Swapping residues in an antibody Fv against an AbiEii/AbiGii toxin family protein

The starting design was an antibody Fv set against helices, loops and a strand of its target, an Actinomycetes nucleotidyl transferase of the AbiEii/AbiGii toxin family. Nothing was measured; all structures and binding effects were computed. Numbering is sequential along each chain.

Target: MQAAEKLHAYSRTYEGGRVSSRAKDLVDLALIAHLFTLDADQLRRAIEDEFAARATHKKPQHLPPSPEQWREPFGQLAAAVGLDRDLDVGRGAAAAMFDPILKHQIQAGTWSPETQQWTNITTS

Starting design: VH: EVHLQQSGPELVKPGASVKMSCKTSGYTFTLHNLHWMKQSHGKSLEWIGGIYPGSGRATYNQKFKVRATLTVGRSSSTAYMDLRSLTSEDSAVYYCVRINELLRTYSAVWGAGTTVTVSS VL: DIVLTQSPGSLTVSLGQRATISCRASESVTFGRFSFMHWYQQKPGQSPKLLIYRGSNLSFGIPARFNGSGSGTDFALTINPVEADDVATYFCQQSLKTPLTFGGGTKLEIK

Here is the predicted structure of the unmutated complex.
Amino acid sequence: MQAAEKLHAYSRTYEGGRVSSRAKDLVDLALIAHLFTLDADQLRRAIEDEFAARATHKKPQHLPPSPEQWREPFGQLAAAVGLDRDLDVGRGAAAAMFDPILKHQIQAGTWSPETQQWTNITTS
Amino acid sequence: EVHLQQSGPELVKPGASVKMSCKTSGYTFTLHNLHWMKQSHGKSLEWIGGIYPGSGRATYNQKFKVRATLTVGRSSSTAYMDLRSLTSEDSAVYYCVRINELLRTYSAVWGAGTTVTVSS
Amino acid sequence: DIVLTQSPGSLTVSLGQRATISCRASESVTFGRFSFMHWYQQKPGQSPKLLIYRGSNLSFGIPARFNGSGSGTDFALTINPVEADDVATYFCQQSLKTPLTFGGGTKLEIK
């Protein structure tokens, strides 16, 4: 539901946000990856609809990298919600969920927050 | 089930280097940090460092940064630690540990340890 | 570095009694509503075993006679009642900041 909105906010590439606000967007994506069972087709459509509706920037082809300067504010924000403080772990969790969709590597499947994997997949 | 299989004991001379391994199974190797801990006989534990296998990025305790190197082989799901310029104070058991921090839970899976003995 | 000071260094109790081990951190290891303090049991020749995570939560398969408490800088592990299988060394460990650090350990013995 909110996954597409958070991806759109995270992937904004121009200079308008504070480092802590940008790190918070990644914490939110990592939370979604740990909390929600998601359908691949529903997530794909929600992402396409969000980027069409809020055309401030182009849909990315992969989760954008996290600059090193986010490490400290990410760690504090992740700790506050009980996630791993390591920026790499947080980005890795979000990328494991979004990248297969953004790269069109799967057509159907179910995201398992428990195993951190797409399951029952049909590849594109 | 998560399993960490560490390499066997090492007997080395002062000034030498040792490279030990930690082969993992039962989880996605590239998504979780692996940590290395040192325990001298009868003593507490010291954190040497951690590595994120997805990127190969390592973070070190400053005490060990000059002499320790953490690496991974992604295709073999194996982490490595190279420890250089050994002295008798490096005689210890060395553990690899996978720490998994989920929203409201925390788990740590430890290898059985690699015993390093430095003798002249 | 966050220094963890355990007390006592060793503890001898009778079977069936309560044992309490304290761990004091040099700075708070509580952030938000989460305490980043963990407790391990280590028997001779074995790797450490996680008992308590995040201050007060039992790890999988750990008996309810183990109890963690505290917040901020002051934490305790209570074993009640103490059983023969509890003879071990116990360590606290914080994960809020790197380097990860451990307490000096407390040996528990039964008289």

The light chain laid three phenylalanines over target residues Ala79 to Gly82 and hydrogen-bonded to target Gly82 and Arg85. The first two heavy loops reached target Asp86, Gln117 and the helix around Gly92, while the third rested on target His34 and Leu35. Each round modified the best design so far, the parent sequence.

Round 1 tried heavy L31G + light S95L. Heavy Leu31 had touched target Gly92 and Ala96, and the light Ser95 backbone had hydrogen-bonded to target Arg85. Against the parent sequence, the pair was predicted to make a poorer binder. No reliable pose emerged, though losing leucine's nonpolar contact may have contributed.

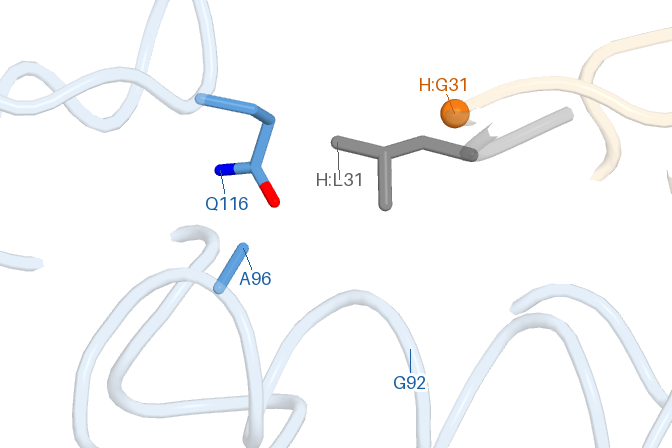
Heavy L31G is overlaid on the parent pose near target Gly92 and Ala96, with the old side chain gray, the new orange and the target blue. In every panel, a dashed line is a polar contact in that particular model; the text goes by what most predictions agree on, which may be fewer bonds.

Round 2 combined heavy R57P + light F31H. The arginine had lain against the similarly charged target Arg71, the phenylalanine against target Ala79 and Ala80. The variant's modelled hold was far weaker. Its placement was uncertain, and neither swap could be blamed alone.

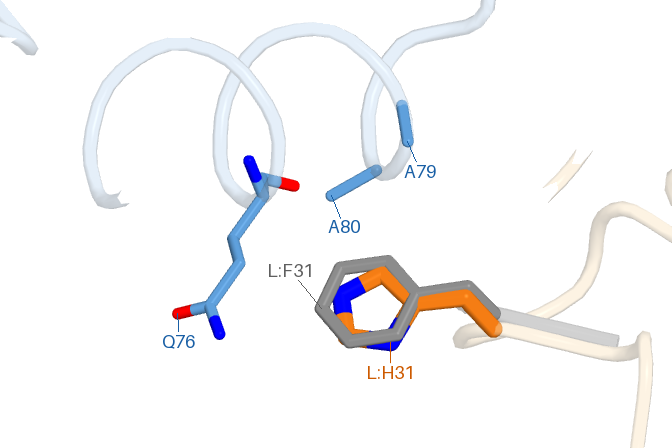
Light F31H is overlaid on the parent pose near target Ala79 and Ala80.

Round 3 made heavy T28N + heavy L31H + heavy T105S + light P99S. Heavy Thr28 had hydrogen-bonded to target Gln117 and heavy Leu31 had met target Gly92 and Ala96; the others lacked steady contacts. The set was expected to weaken binding greatly. Without a dependable pose, the cause stayed unresolved.

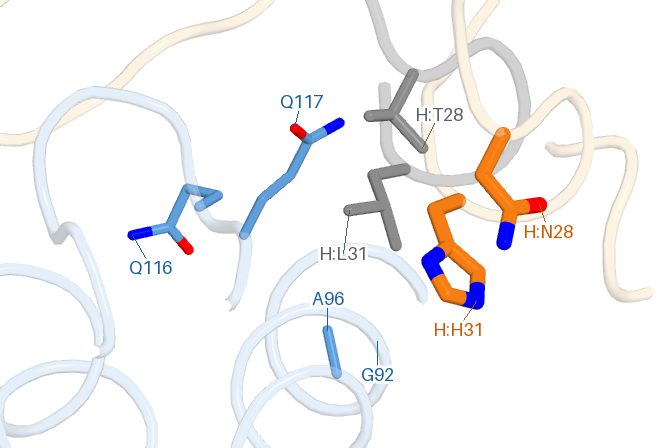
Heavy L31H + heavy T28N appear with target Gly92, Ala96 and Gln117.

Round 4 tried heavy L31H + heavy I99V, replacing the same leucine and an isoleucine with no lasting target contact. The prediction was a far poorer binder, with no trustworthy placement. Polar histidine may have suited that nonpolar patch badly, but it was never tested alone.

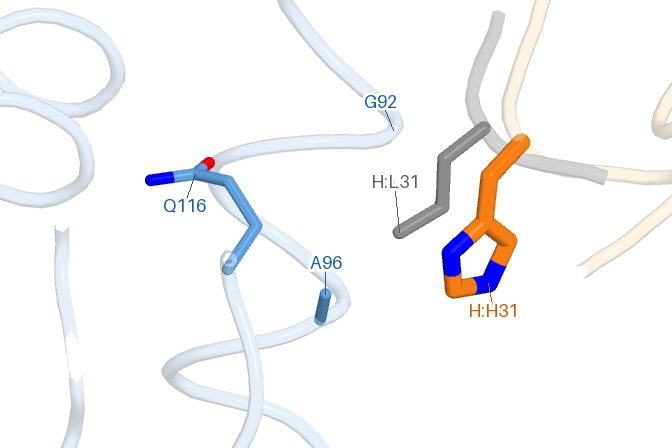
Heavy L31H appears with target Gly92, Ala96 and Gln116.

Round 5 made one swap, heavy L103N, where leucine had rested on target Leu35. The computed hold was much weaker. Although the pose was uncertain, a polar amide probably made a poor partner for this hydrophobic surface.

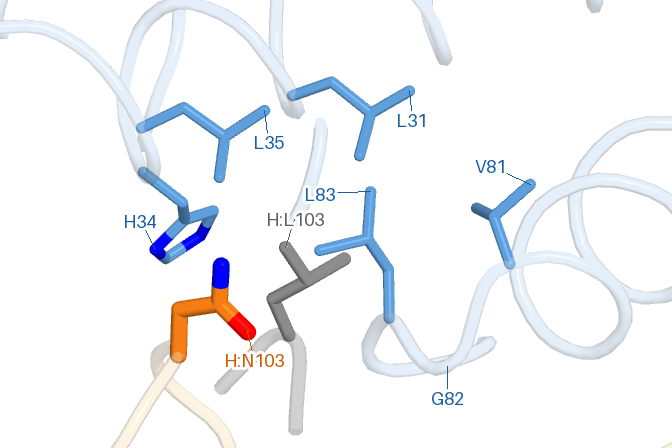
Heavy L103N is overlaid on the parent pose near target Leu31, His34 and Leu35.

Round 6 paired heavy R57D + light F34Y. The arginine had adjoined target Arg71, and the phenylalanine had covered target Ala80, Val81 and Gly82. Binding was expected to weaken sharply, and no reliable pose showed why. Offering target Arg71 an opposite charge did not suffice in this pairing, and the starting design remained the parent sequence.

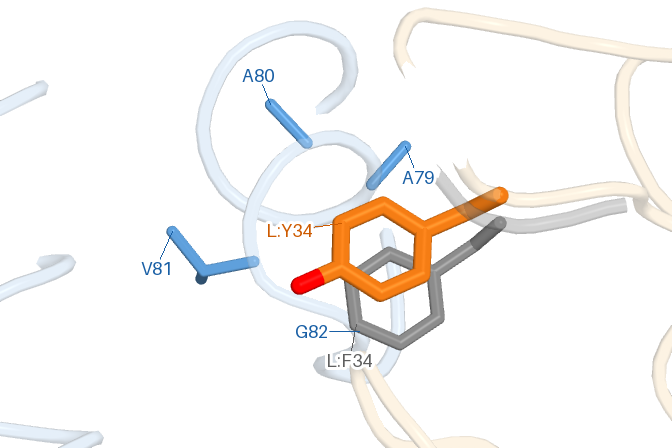
Light F34Y is overlaid on the parent pose near target Ala80, Val81 and Gly82.

Round 7 tried heavy L102R + light T98D. The leucine had leaned on target His34, while the threonine had only grazed target Arg85. The pair was predicted to make a far better binder and was kept. Heavy Arg102 hydrogen-bonded to the target Pro113 backbone, light Asp98 formed a salt bridge with target Arg85, and heavy Leu103 gained contact with target Leu31. The new polar links plausibly helped, though their shares were unknown.

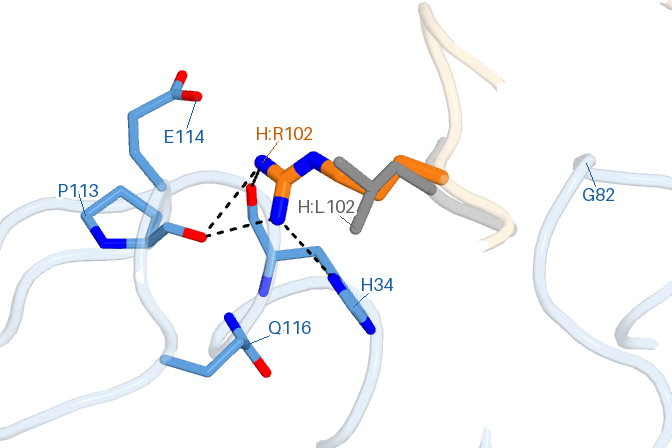
Heavy L102R appears with target His34, Pro113 and Glu114.

Round 8 made heavy N100R + heavy E101Y. The asparagine had lacked a steady partner, and the glutamate had pressed against the likewise negative target Asp84. The modelled hold was stronger, so both swaps were carried forward. Heavy Arg100 hydrogen-bonded to the target Glu114 backbone and heavy Tyr101 lay on target Leu83 and Asp84, although heavy Arg102 lost its bond to target Pro113. Relief of charge repulsion may have contributed.

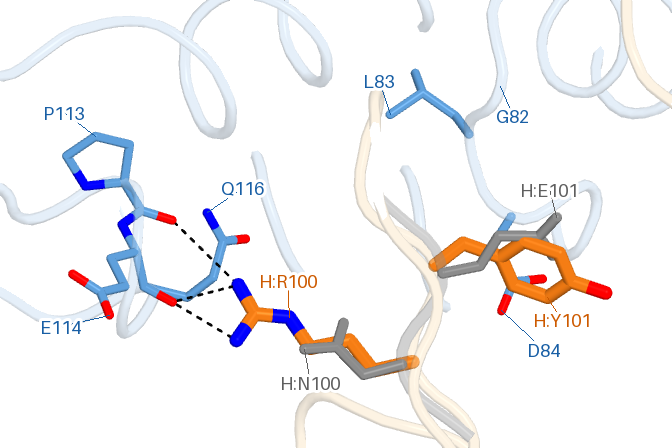
Heavy N100R + heavy E101Y appear with target Leu83, Asp84 and Glu114.

Round 9 tried heavy L103P, where leucine by then touched target Leu31, His34, Leu35 and Leu83. The swap was expected to improve binding and joined the parent sequence. Proline touched the same residues, so contacts did not explain the gain. Its ring may have stiffened the loop while keeping it nonpolar.

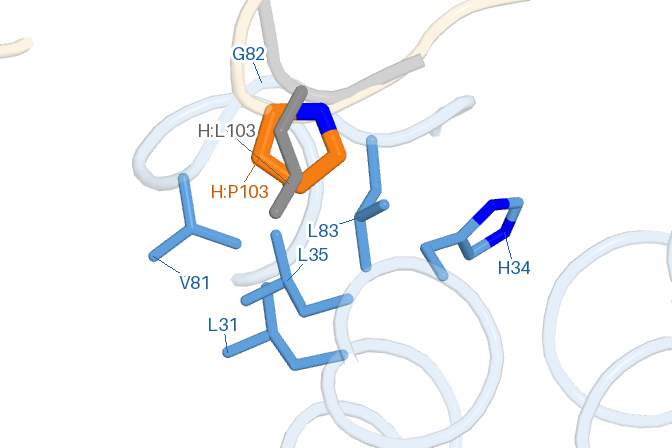
Heavy L103P appears with target Leu31, His34, Leu35 and Leu83.

Round 10 made heavy P103F, replacing the proline on that same patch. The variant was predicted to be a poorer binder, and proline stayed. Phenylalanine kept target Leu31 and Leu35 but lost His34 and Leu83, suggesting that shape mattered as well as hydrophobicity.

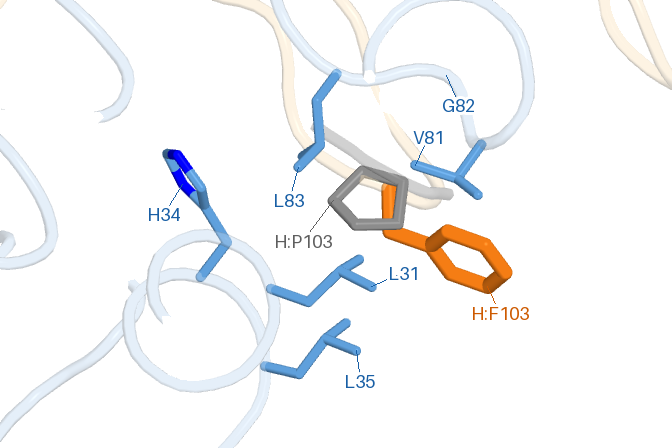
Heavy P103F appears with target Leu31, His34, Leu35 and Leu83.

Round 11 tried light F31A, whose original ring then touched target Gln76, Ala79 and Ala80. The computed hold was about the same, and the parent sequence stood. Alanine reached only target Ala79, so the ring's extra contacts apparently added little.

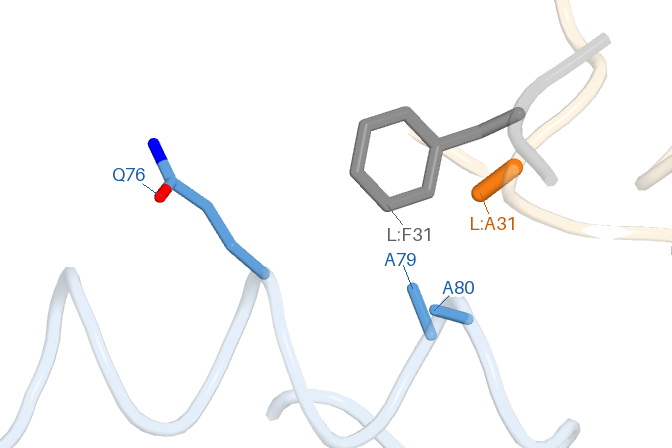
Light F31A appears with target Gln76, Ala79 and Ala80.

Round 12 combined heavy S107T + light F31A + light F36Y + light G55A. Both phenylalanines had touched target Ala79, light Phe31 also reaching target Gln76 and Ala80; the serine and glycine had no steady contacts. The set was expected to improve binding, and all four were kept. Light Tyr36 stayed against target Ala79 and added a hydrogen bond to its backbone, light Ala31 touched only that residue, and the other two gained no partners. The tyrosine hydroxyl was a plausible cause, though never isolated.

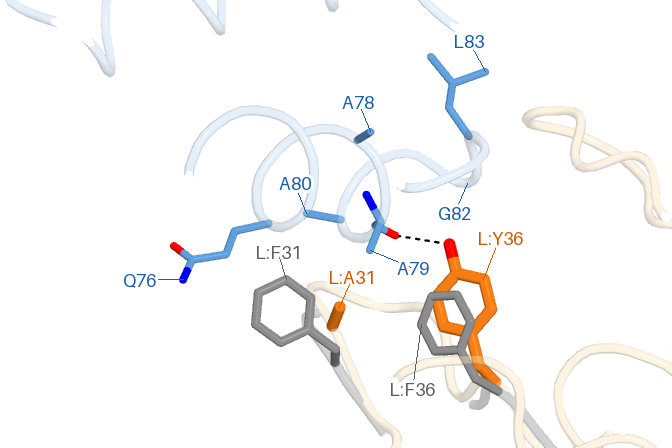
Light F31A + light F36Y appear with target Gln76, Ala79 and Ala80.

Round 13 made heavy R100S + heavy R102E + light S95K + light K97Y. Heavy Arg100 had hydrogen-bonded to the target backbone at Pro113 and Glu114, and heavy Arg102 at His34, besides forming a salt bridge with target Glu114. Light Ser95 had bonded to target Arg85, which light Lys97 brushed. The prediction was a poorer binder, and the set was dropped. Of the four, only heavy Glu102 kept a steady contact, with target His34. Light Asp98 lost its salt bridge, while heavy Arg104 gained contact with target Leu35. The lost polar links probably outweighed that addition.

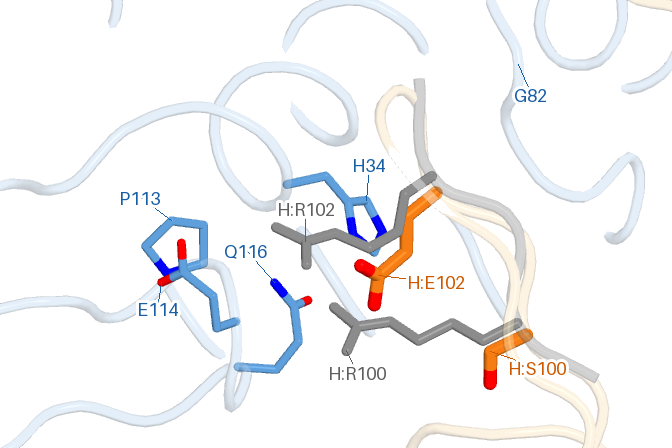
Heavy R100S + heavy R102E appear with target His34, Pro113 and Glu114.

Round 14 paired heavy R102T + light G32L. The arginine had engaged target His34 and Glu114, and the glycine had skimmed target Ala80. The modelled hold was essentially unchanged, and neither was kept. Heavy Thr102 rested on target His34 and light Leu32 on target Ala80, while heavy Pro103 lost target Leu31 and His34. Gains may have offset losses, or the arginine's bonds may have mattered little.

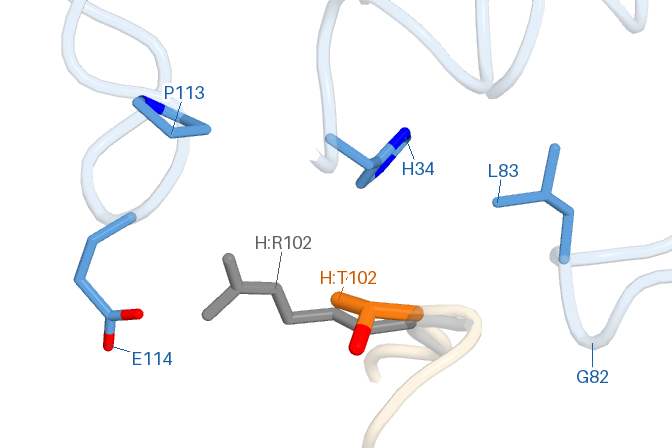
Heavy R102T appears with target His34 and Glu114.

Round 15 tried heavy L31I, where leucine still lay on target Gly92 and Ala96. It was expected to leave binding much as it was, so leucine stayed. Isoleucine touched target Gln116 instead, perhaps an even trade.

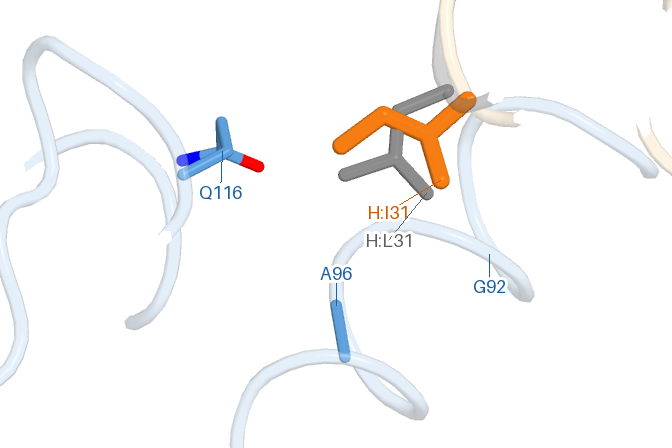
Heavy L31I appears with target Gly92, Ala96 and Gln116.

Round 16 made heavy S55T, where serine had scarcely reached target Asp88. The binder was predicted to be about unchanged, and serine stayed. Threonine hydrogen-bonded to that aspartate, possibly gaining little because such bonds replace ones made with water.

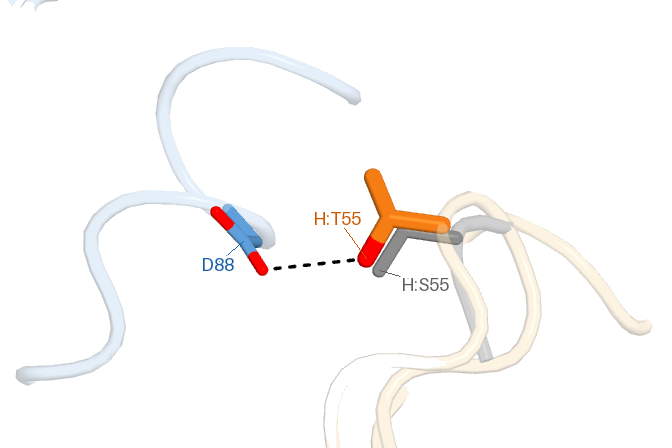
Heavy S55T appears with target Asp88.

The best design came from round 12 and was predicted to bind far better than the start, with a confidently modelled interface. It carried heavy N100R + E101Y + L102R + L103P + S107T and light F31A + F36Y + G55A + T98D.

Final design: VH: EVHLQQSGPELVKPGASVKMSCKTSGYTFTLHNLHWMKQSHGKSLEWIGGIYPGSGRATYNQKFKVRATLTVGRSSSTAYMDLRSLTSEDSAVYYCVRIRYRPRTYTAVWGAGTTVTVSS VL: DIVLTQSPGSLTVSLGQRATISCRASESVTAGRFSYMHWYQQKPGQSPKLLIYRASNLSFGIPARFNGSGSGTDFALTINPVEADDVATYFCQQSLKDPLTFGGGTKLEIK

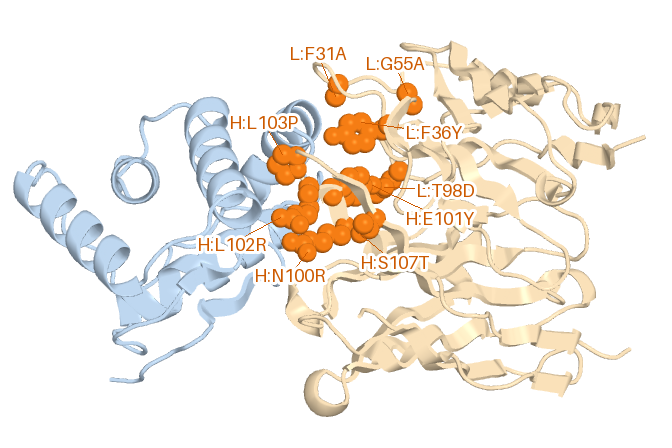
The final complex shows the target in pale blue and the binder in pale orange, with changed side chains as orange spheres.

The predictions favored a compact nonpolar residue at heavy 103, proline best of those tried, against target Leu31, His34, Leu35 and Leu83. Within combined swaps, they favored heavy Arg100 near target Glu114, uncharged heavy Tyr101 beside target Asp84, acidic light Asp98 opposite target Arg85, and light Tyr36 bonding to the target Ala79 backbone. Heavy 102 accepted arginine or, in one pairing, threonine; heavy 31 accepted leucine or isoleucine; and light 31 needed no ring.

They disfavored asparagine or phenylalanine at heavy 103 and stripping the polar links to target Glu114 and Arg85 together. Less certainly, since those swaps came in combinations, they argued against glycine or histidine at heavy 31 and against replacing heavy Arg57 or light Phe34.